User: A phenylalanine on one of the target's helices offers its ring to a nanobody. The target is a LysR family transcriptional regulator from Pseudomonadota, possibly just one domain. How do the two meet?

Target: MDLKRLKYFCAVVEHGSISKAAQALHISQPPLSKRLQELEEEVGAPLFLRQSGKIEPTPTGFFLYNHAVEVLKNIQNIERETQLFAGRPERSKSG

Starting nanobody: QVQLQESGGGLVQAGGSLRLSCAASGNISGVYYYGWYRQAPGKEREFVAAIFRYGGTIYADSVKGRFTISRDNAKNTVYLQMNSLKPEDTAVYYCASGPNSYWGQGTQVTVSS

Co-folded model of the target and the binder:
Amino acid sequence: MDLKRLKYFCAVVEHGSISKAAQALHISQPPLSKRLQELEEEVGAPLFLRQSGKIEPTPTGFFLYNHAVEVLKNIQNIERETQLFAGRPERSKSG
Amino acid sequence: QVQLQESGGGLVQAGGSLRLSCAASGNISGVYYYGWYRQAPGKEREFVAAIFRYGGTIYADSVKGRFTISRDNAKNTVYLQMNSLKPEDTAVYYCASGPNSYWGQGTQVTVSS
């Protein structure tokens, strides 16, 4: 399970559509669909219900989504905080 | 930055119905779903239902077929219609705006046998 697969997974959950998620991610649909299938195999359970052009998360998928959003947000926060730490005024000083 | 206000709880006999409301305000542009969670005394908070921006819904197995989540975008309000209520549904019900929601006071639902 890696950050790229979680990002793809979250996009599909948020848009309710593989095609709309692929557009938002700027990729084609076949790689996105394949990554979702691989993630389901790794987890060992279906993450989506697929019915007549609809894609909705299963309870397992919704559980994963809520955690994956936090992981992705924390990665963004770490990047921002590291940049701020590296630029702290205490080491910049003409005075 | 989403403010959520729950209402509509009360005391009802088993088999009865209640409709909960959640009024949302503030910066709602980043909210992908609204949902309901509940917490009974001595238990952990558990998921009840969610409705995504695109209209998709998801329900916990324990409420499927009895509860219906819906939203009124003009009023920025989410509803939980609860039918065929059971004593096991007794809890404080909380509205949430995605996984990062701040939790409000909730609204008490009490189902007597």

Expert: That ring, Phe62, meets the binder's Tyr33, Phe47, Ala50, Phe52 and Ile58. The binder's CDR2 also reaches target Val13 through Gly16, while CDR3 lies against target Asn66, Val69 and Glu70. All structures and outcomes here are model predictions, untested by experiment.

Numbering is sequential along each chain, not by an antibody scheme. Each candidate carries mutations in the reference, the best binder so far.

User: What happens to binding with lysine in place of Arg53, aspartate in place of Gly55 and asparagine in place of Gly56?

Expert: Predicted binding increases, and this becomes the reference. These CDR2 positions previously made little contact. Now Lys53 rests against target Glu14, Asp55 grazes it, and Asn56 hydrogen-bonds to the backbone of target Val13 and Ile55. The pose shifts, and binder Lys64 gains a salt bridge to target Glu56. No single mutation can take the credit.

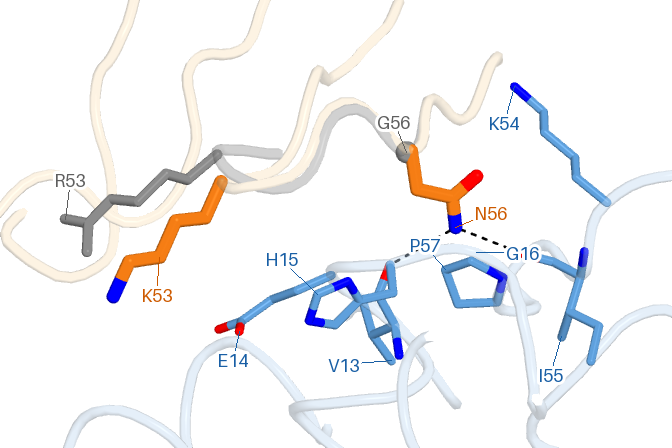
Lysine in place of Arg53 and asparagine in place of Gly56, with old side chains gray, new ones orange, and target residues including Val13, Glu14 and Ile55 blue. Throughout, dashed lines are the polar contacts of just the one model drawn; only those that persist from model to model count as bonds in the text.

User: Does the candidate with alanine in place of Lys53 hold the target more tightly?

Expert: Seemingly not; its predicted grip loosens sharply, and no reliable pose emerges. Alanine probably cannot reach target Glu14 as lysine does, and it removes a positive charge beside that acid.

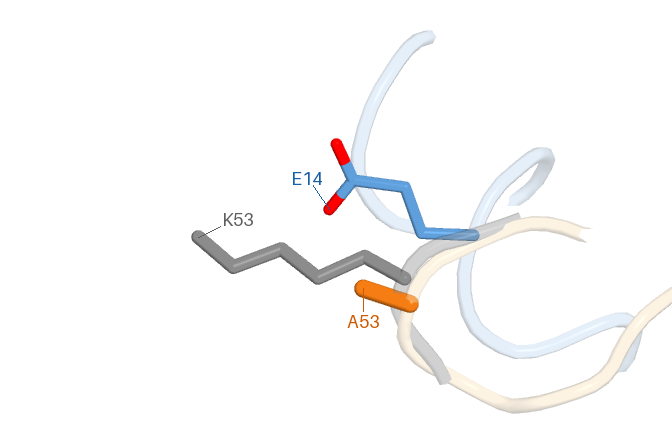
Alanine in place of Lys53, overlaid on the reference pose near target Glu14.

User: With leucine in place of both Phe52 and Tyr54, and histidine in place of Asn100, would binding strengthen?

Expert: No, it is predicted to weaken greatly, leaving the pose uncertain. In the reference, Phe52 touches target Val13, Pro57, Phe62 and Tyr65, and Tyr54 lies against target Glu14 and His15. CDR3's Asn100 only brushes target Glu70. Losing the rings is a plausible cause, but the effects are entangled.

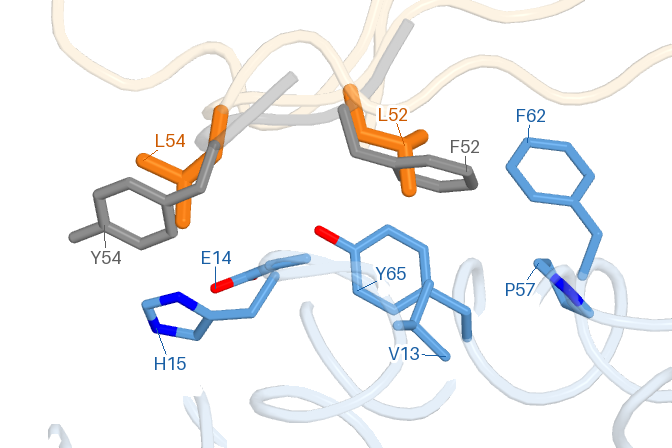
Leucine in place of Phe52 and Tyr54, with target Val13, Glu14, His15 and Phe62.

User: Does aspartate in place of Tyr54 leave binding better or worse?

Expert: Much worse, by prediction, with no dependable pose. Tyrosine lays its ring against target Glu14 and His15 while its backbone hydrogen-bonds to Glu14's. Aspartate removes that broad surface and may also repel the glutamate.

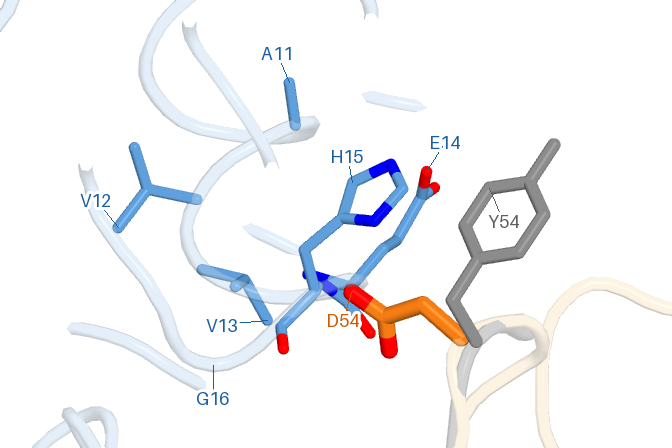
Aspartate in place of Tyr54, overlaid on the reference pose near target Glu14 and His15.

User: Does tryptophan in place of Phe52 gain or lose affinity?

Expert: It loses a great deal of predicted affinity, and its placement is unresolved. Tryptophan is still aromatic, but may be too bulky for the space among target Val13, Pro57, Phe62 and Tyr65.

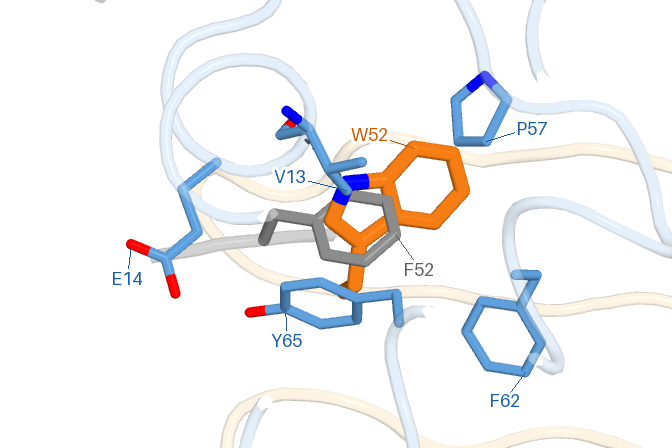
Tryptophan in place of Phe52, with target Val13, Pro57, Phe62 and Tyr65.

User: What happens if I introduce alanine in place of Asn56?

Expert: Predicted binding stays about level, so the reference keeps asparagine. Alanine gives up the hydrogen bonds to the backbone of target Val13 and Ile55 and touches target His15, while binder Tyr32 picks up target Lys73. Either those bonds add little or the new contacts compensate.

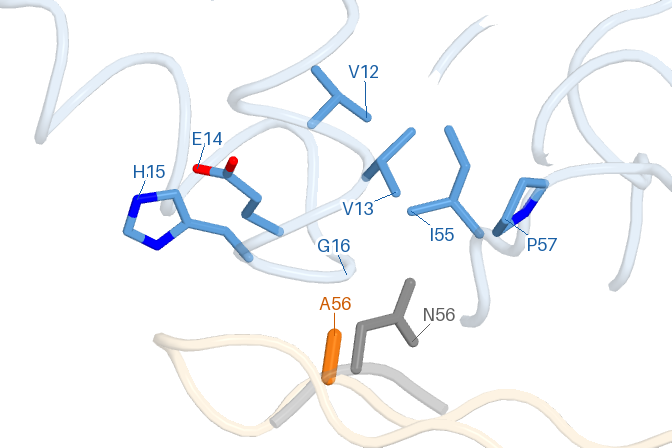
Alanine in place of Asn56, with target Val13, His15 and Ile55.

User: Is the hold tighter with lysine in place of Tyr33, leucine in place of Phe52 and methionine in place of Asn56?

Expert: Apparently not; the modelled hold is far looser, with no trustworthy pose. CDR1's Tyr33 normally lies against target Phe62 and Tyr65 and hydrogen-bonds to target Asn66. Removing both it and Phe52 probably strips that aromatic patch of partners, though methionine may contribute too.

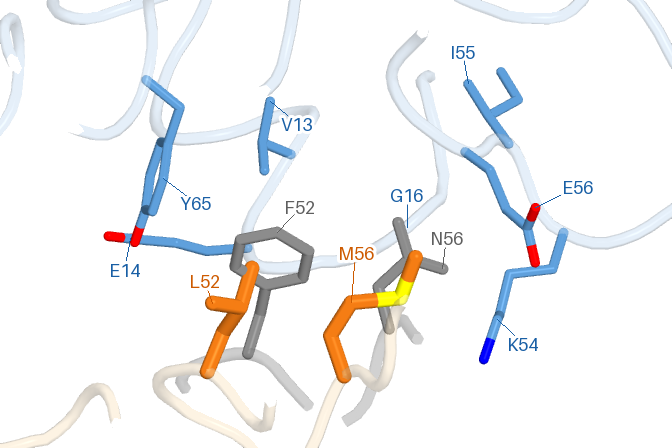
Methionine in place of Asn56 and leucine in place of Phe52, with target Val13, Ile55 and Tyr65.

User: If the binder carried leucine in place of Tyr32, would binding get stronger?

Expert: No, it is expected to weaken substantially. This CDR1 position touches target Val69 with either side chain, so the contacts do not explain the drop.

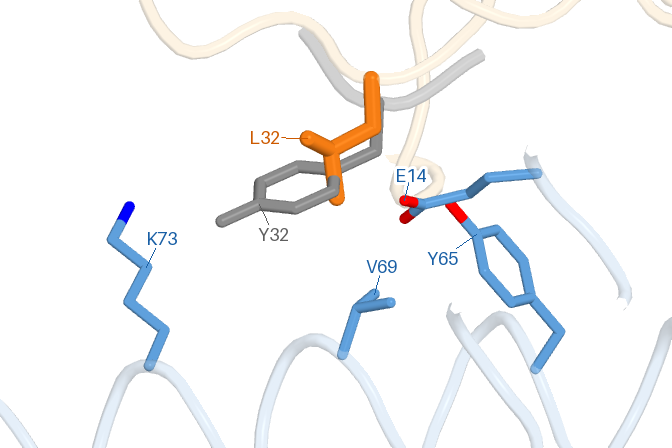
Leucine in place of Tyr32, with target Tyr65, Val69 and Lys73.

User: Tell me whether methionine in place of Tyr54 binds better or worse.

Expert: Far worse in the prediction, without a settled pose. Methionine is uncharged, so repulsion alone cannot account for both this and the aspartate result. Both lack the flat ring that seems to suit target Glu14 and His15.

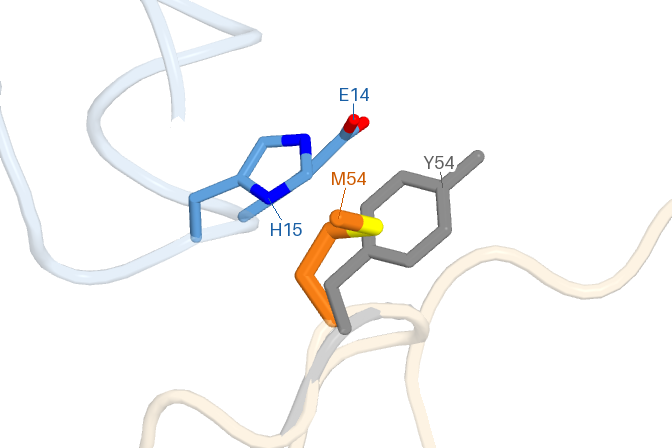
Methionine in place of Tyr54, overlaid on the reference pose near target Glu14 and His15.

User: Is affinity gained or lost with leucine in place of both Tyr32 and Tyr54, plus glutamate in place of Asp55?

Expert: Predicted affinity falls steeply, and no convincing pose remains. Both tyrosines, which meet target Val69 and His15 respectively, have already proved sensitive in single mutations. That leaves the effect of lengthening Asp55, at the fringe of target Glu14, unknown.

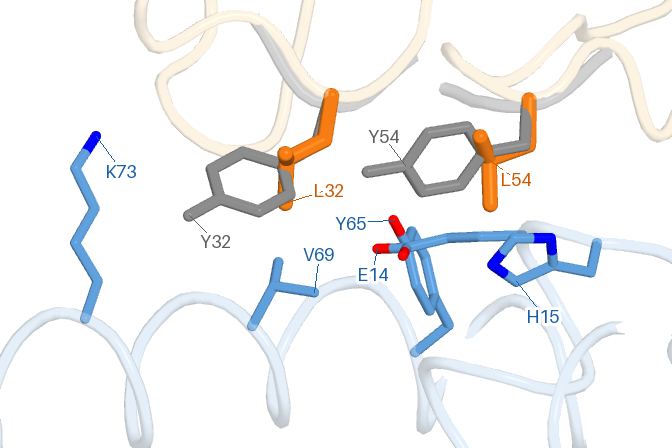
Leucine in place of Tyr32 and Tyr54, overlaid on the reference pose near target Glu14, His15 and Val69.

User: What does serine in place of Tyr33 do to binding?

Expert: Computed binding decreases sharply. Serine still touches target Tyr65 but loses Phe62 and the hydrogen bond to Asn66. Binder Ala50 regains target Phe62, yet binder Tyr32 and Pro99 leave target Val69, suggesting that the large ring also helps seat its neighbours.

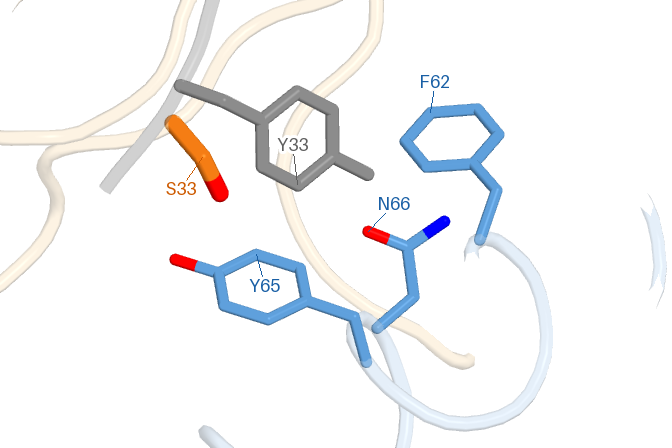
Serine in place of Tyr33, with target Phe62, Tyr65 and Asn66.

User: Does isoleucine in place of Thr57 tighten the grip?

Expert: Seemingly not; the predicted grip loosens. CDR2's Thr57 hydrogen-bonds to target Lys54, which isoleucine only skims. Both side chains are branched, so the missing hydroxyl is a likely reason.

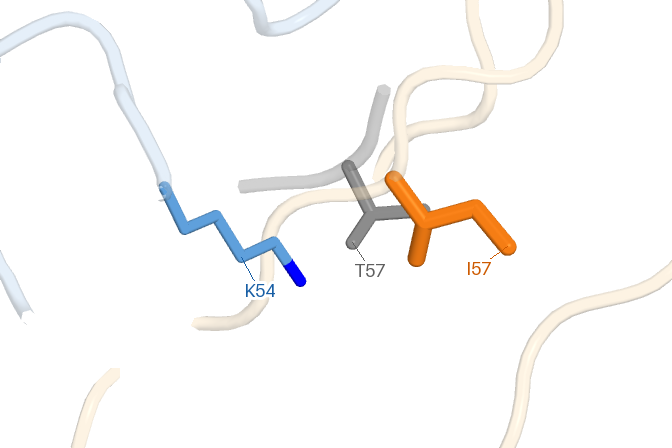
Isoleucine in place of Thr57, with target Lys54.

User: Would serine in place of Ile58 strengthen binding?

Expert: Yes, it is predicted to, and this becomes the reference. Isoleucine sat against target Pro57 and Phe62. Serine keeps Pro57 and hydrogen-bonds to target Glu56, while binder Ala50 meets Phe62 and binder Thr57 adds a backbone hydrogen bond to target Lys54. A small polar residue may let CDR2 settle closer to this charged loop.

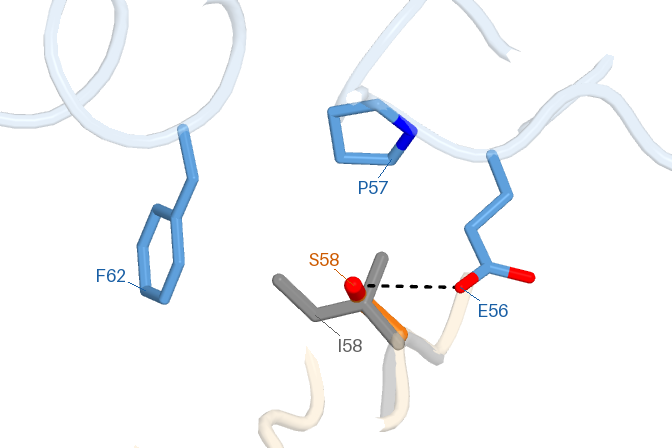
Serine in place of Ile58, with target Glu56, Pro57 and Phe62.

User: Is the binder better or worse with methionine in place of Pro99?

Expert: Much worse, as modelled. CDR3's proline touches target Asn66, Val69 and Glu70, whereas methionine retains only Asn66. The compact, rigid ring probably shapes the loop to fit this helix.

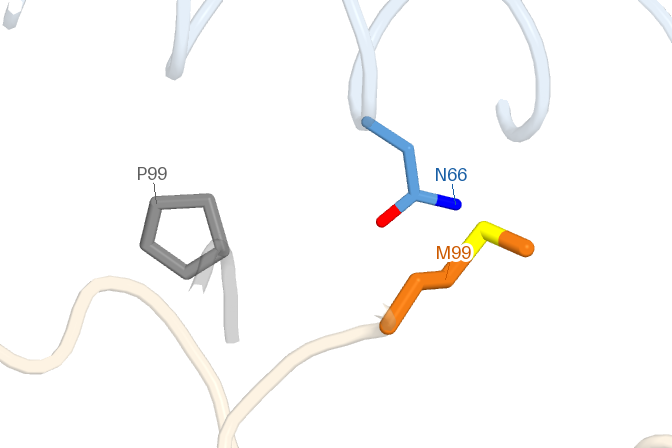
Methionine in place of Pro99, with the old binder overlaid on the new pose near target Asn66.

User: Does serine in place of Phe52 raise or lower affinity?

Expert: It lowers predicted affinity drastically, and the pose becomes unreliable. Serine presumably leaves the hydrophobic space between target Val13, Pro57, Phe62 and Tyr65 unfilled. Together with the tryptophan result, this suggests a need for a close size match.

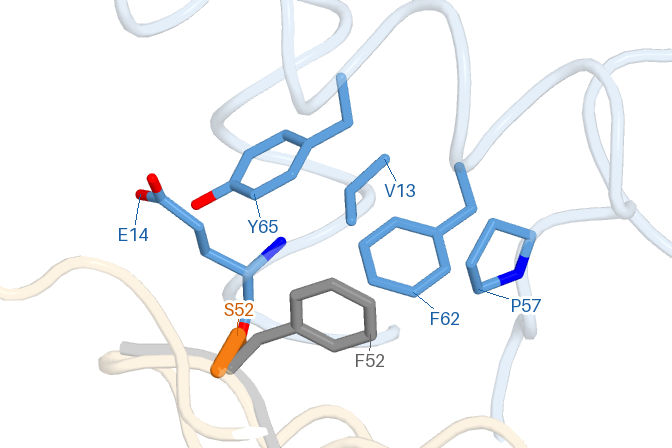
Serine in place of Phe52, overlaid on the reference pose near target Val13, Pro57, Phe62 and Tyr65.

User: What happens with tryptophan in place of both Phe52 and Tyr54, and arginine in place of Lys53?

Expert: Predicted binding drops heavily, with no credible pose. Tryptophan at 52 was already damaging alone, so this says little about whether target Glu14 and His15 could accommodate the other two larger side chains.

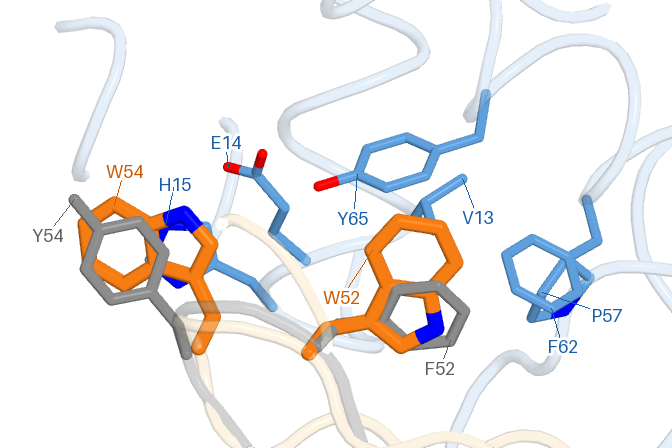
Tryptophan in place of Phe52 and Tyr54, overlaid on the reference pose near target Glu14, His15 and Phe62.

User: Does the candidate with valine in place of Tyr33, leucine in place of Phe52 and histidine in place of Pro99 hold on more tightly?

Expert: It seems not; the computed hold is far weaker. Valine and leucine both touch target Phe62 and Tyr65, but valine loses target Asn66, and leucine misses target Val13 and Pro57. Histidine hydrogen-bonds to Asn66, while binder Lys53 leaves target Glu14. The smaller side chains seem to cover too little, though no mutation is isolated.

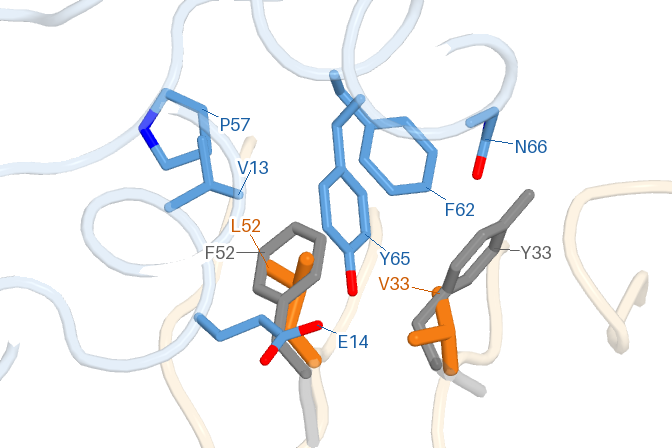
Leucine in place of Phe52 and valine in place of Tyr33, with target Pro57, Phe62, Tyr65 and Asn66.

User: Would binding strengthen with valine in place of Tyr32, leucine in place of Thr57 and phenylalanine in place of Tyr59?

Expert: No, it is predicted to weaken. Valine keeps target Val69 and adds Tyr65, and CDR2's Phe59 preserves the backbone hydrogen bond to target Glu56. Leucine loses the hydrogen bonds to target Lys54, echoing isoleucine, but may not be solely responsible.

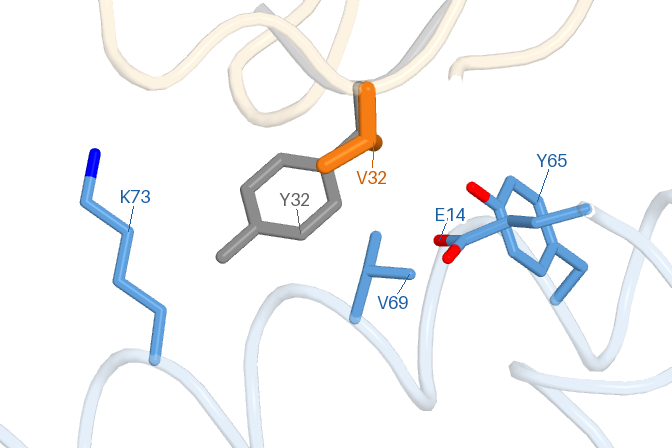
Valine in place of Tyr32, with target Tyr65, Val69 and Lys73.

User: Which design is best overall, and what does this target want?

Expert: The best carries lysine in place of Arg53, aspartate in place of Gly55, asparagine in place of Gly56 and serine in place of Ile58. It is predicted to bind far better than the start, with a confidently modelled interface.

Final nanobody: QVQLQESGGGLVQAGGSLRLSCAASGNISGVYYYGWYRQAPGKEREFVAAIFKYDNTSYADSVKGRFTISRDNAKNTVYLQMNSLKPEDTAVYYCASGPNSYWGQGTQVTVSS

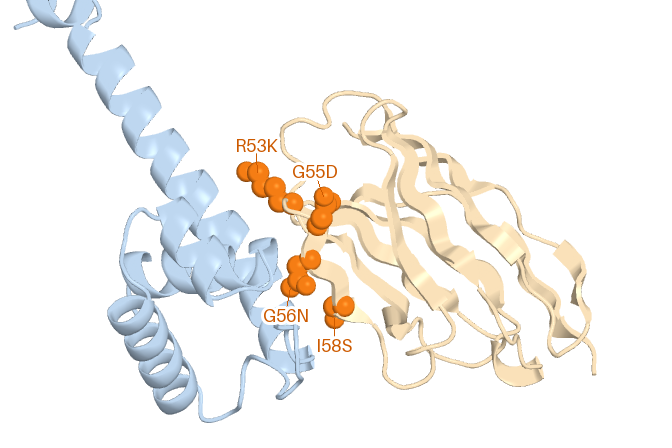
The final complex, with the target pale blue, the binder pale orange and side chains that differ from the start as orange spheres.

The predictions favor an aromatic core around target Phe62 and Tyr65: binder Phe52 for its fit and Tyr33 for its ring and hydrogen bond to target Asn66. Along the same helix, they favor binder Tyr32 and a rigid Pro99 against target Val69. Target Glu14 and His15 appear to want Tyr54's ring, with the long, positive Lys53 beside Glu14.

The target loop bearing Lys54 and Glu56 suits polar partners: small hydroxyl side chains at binder positions 57 and 58, and Lys64 for a salt bridge. Binder position 56 tolerates asparagine or alanine.

The predictions argue against shrinking or enlarging Phe52, trading the tyrosines at 32, 33 or 54 for nonaromatic residues, trimming Lys53, giving up Pro99, or putting greasy side chains at 57 and 58.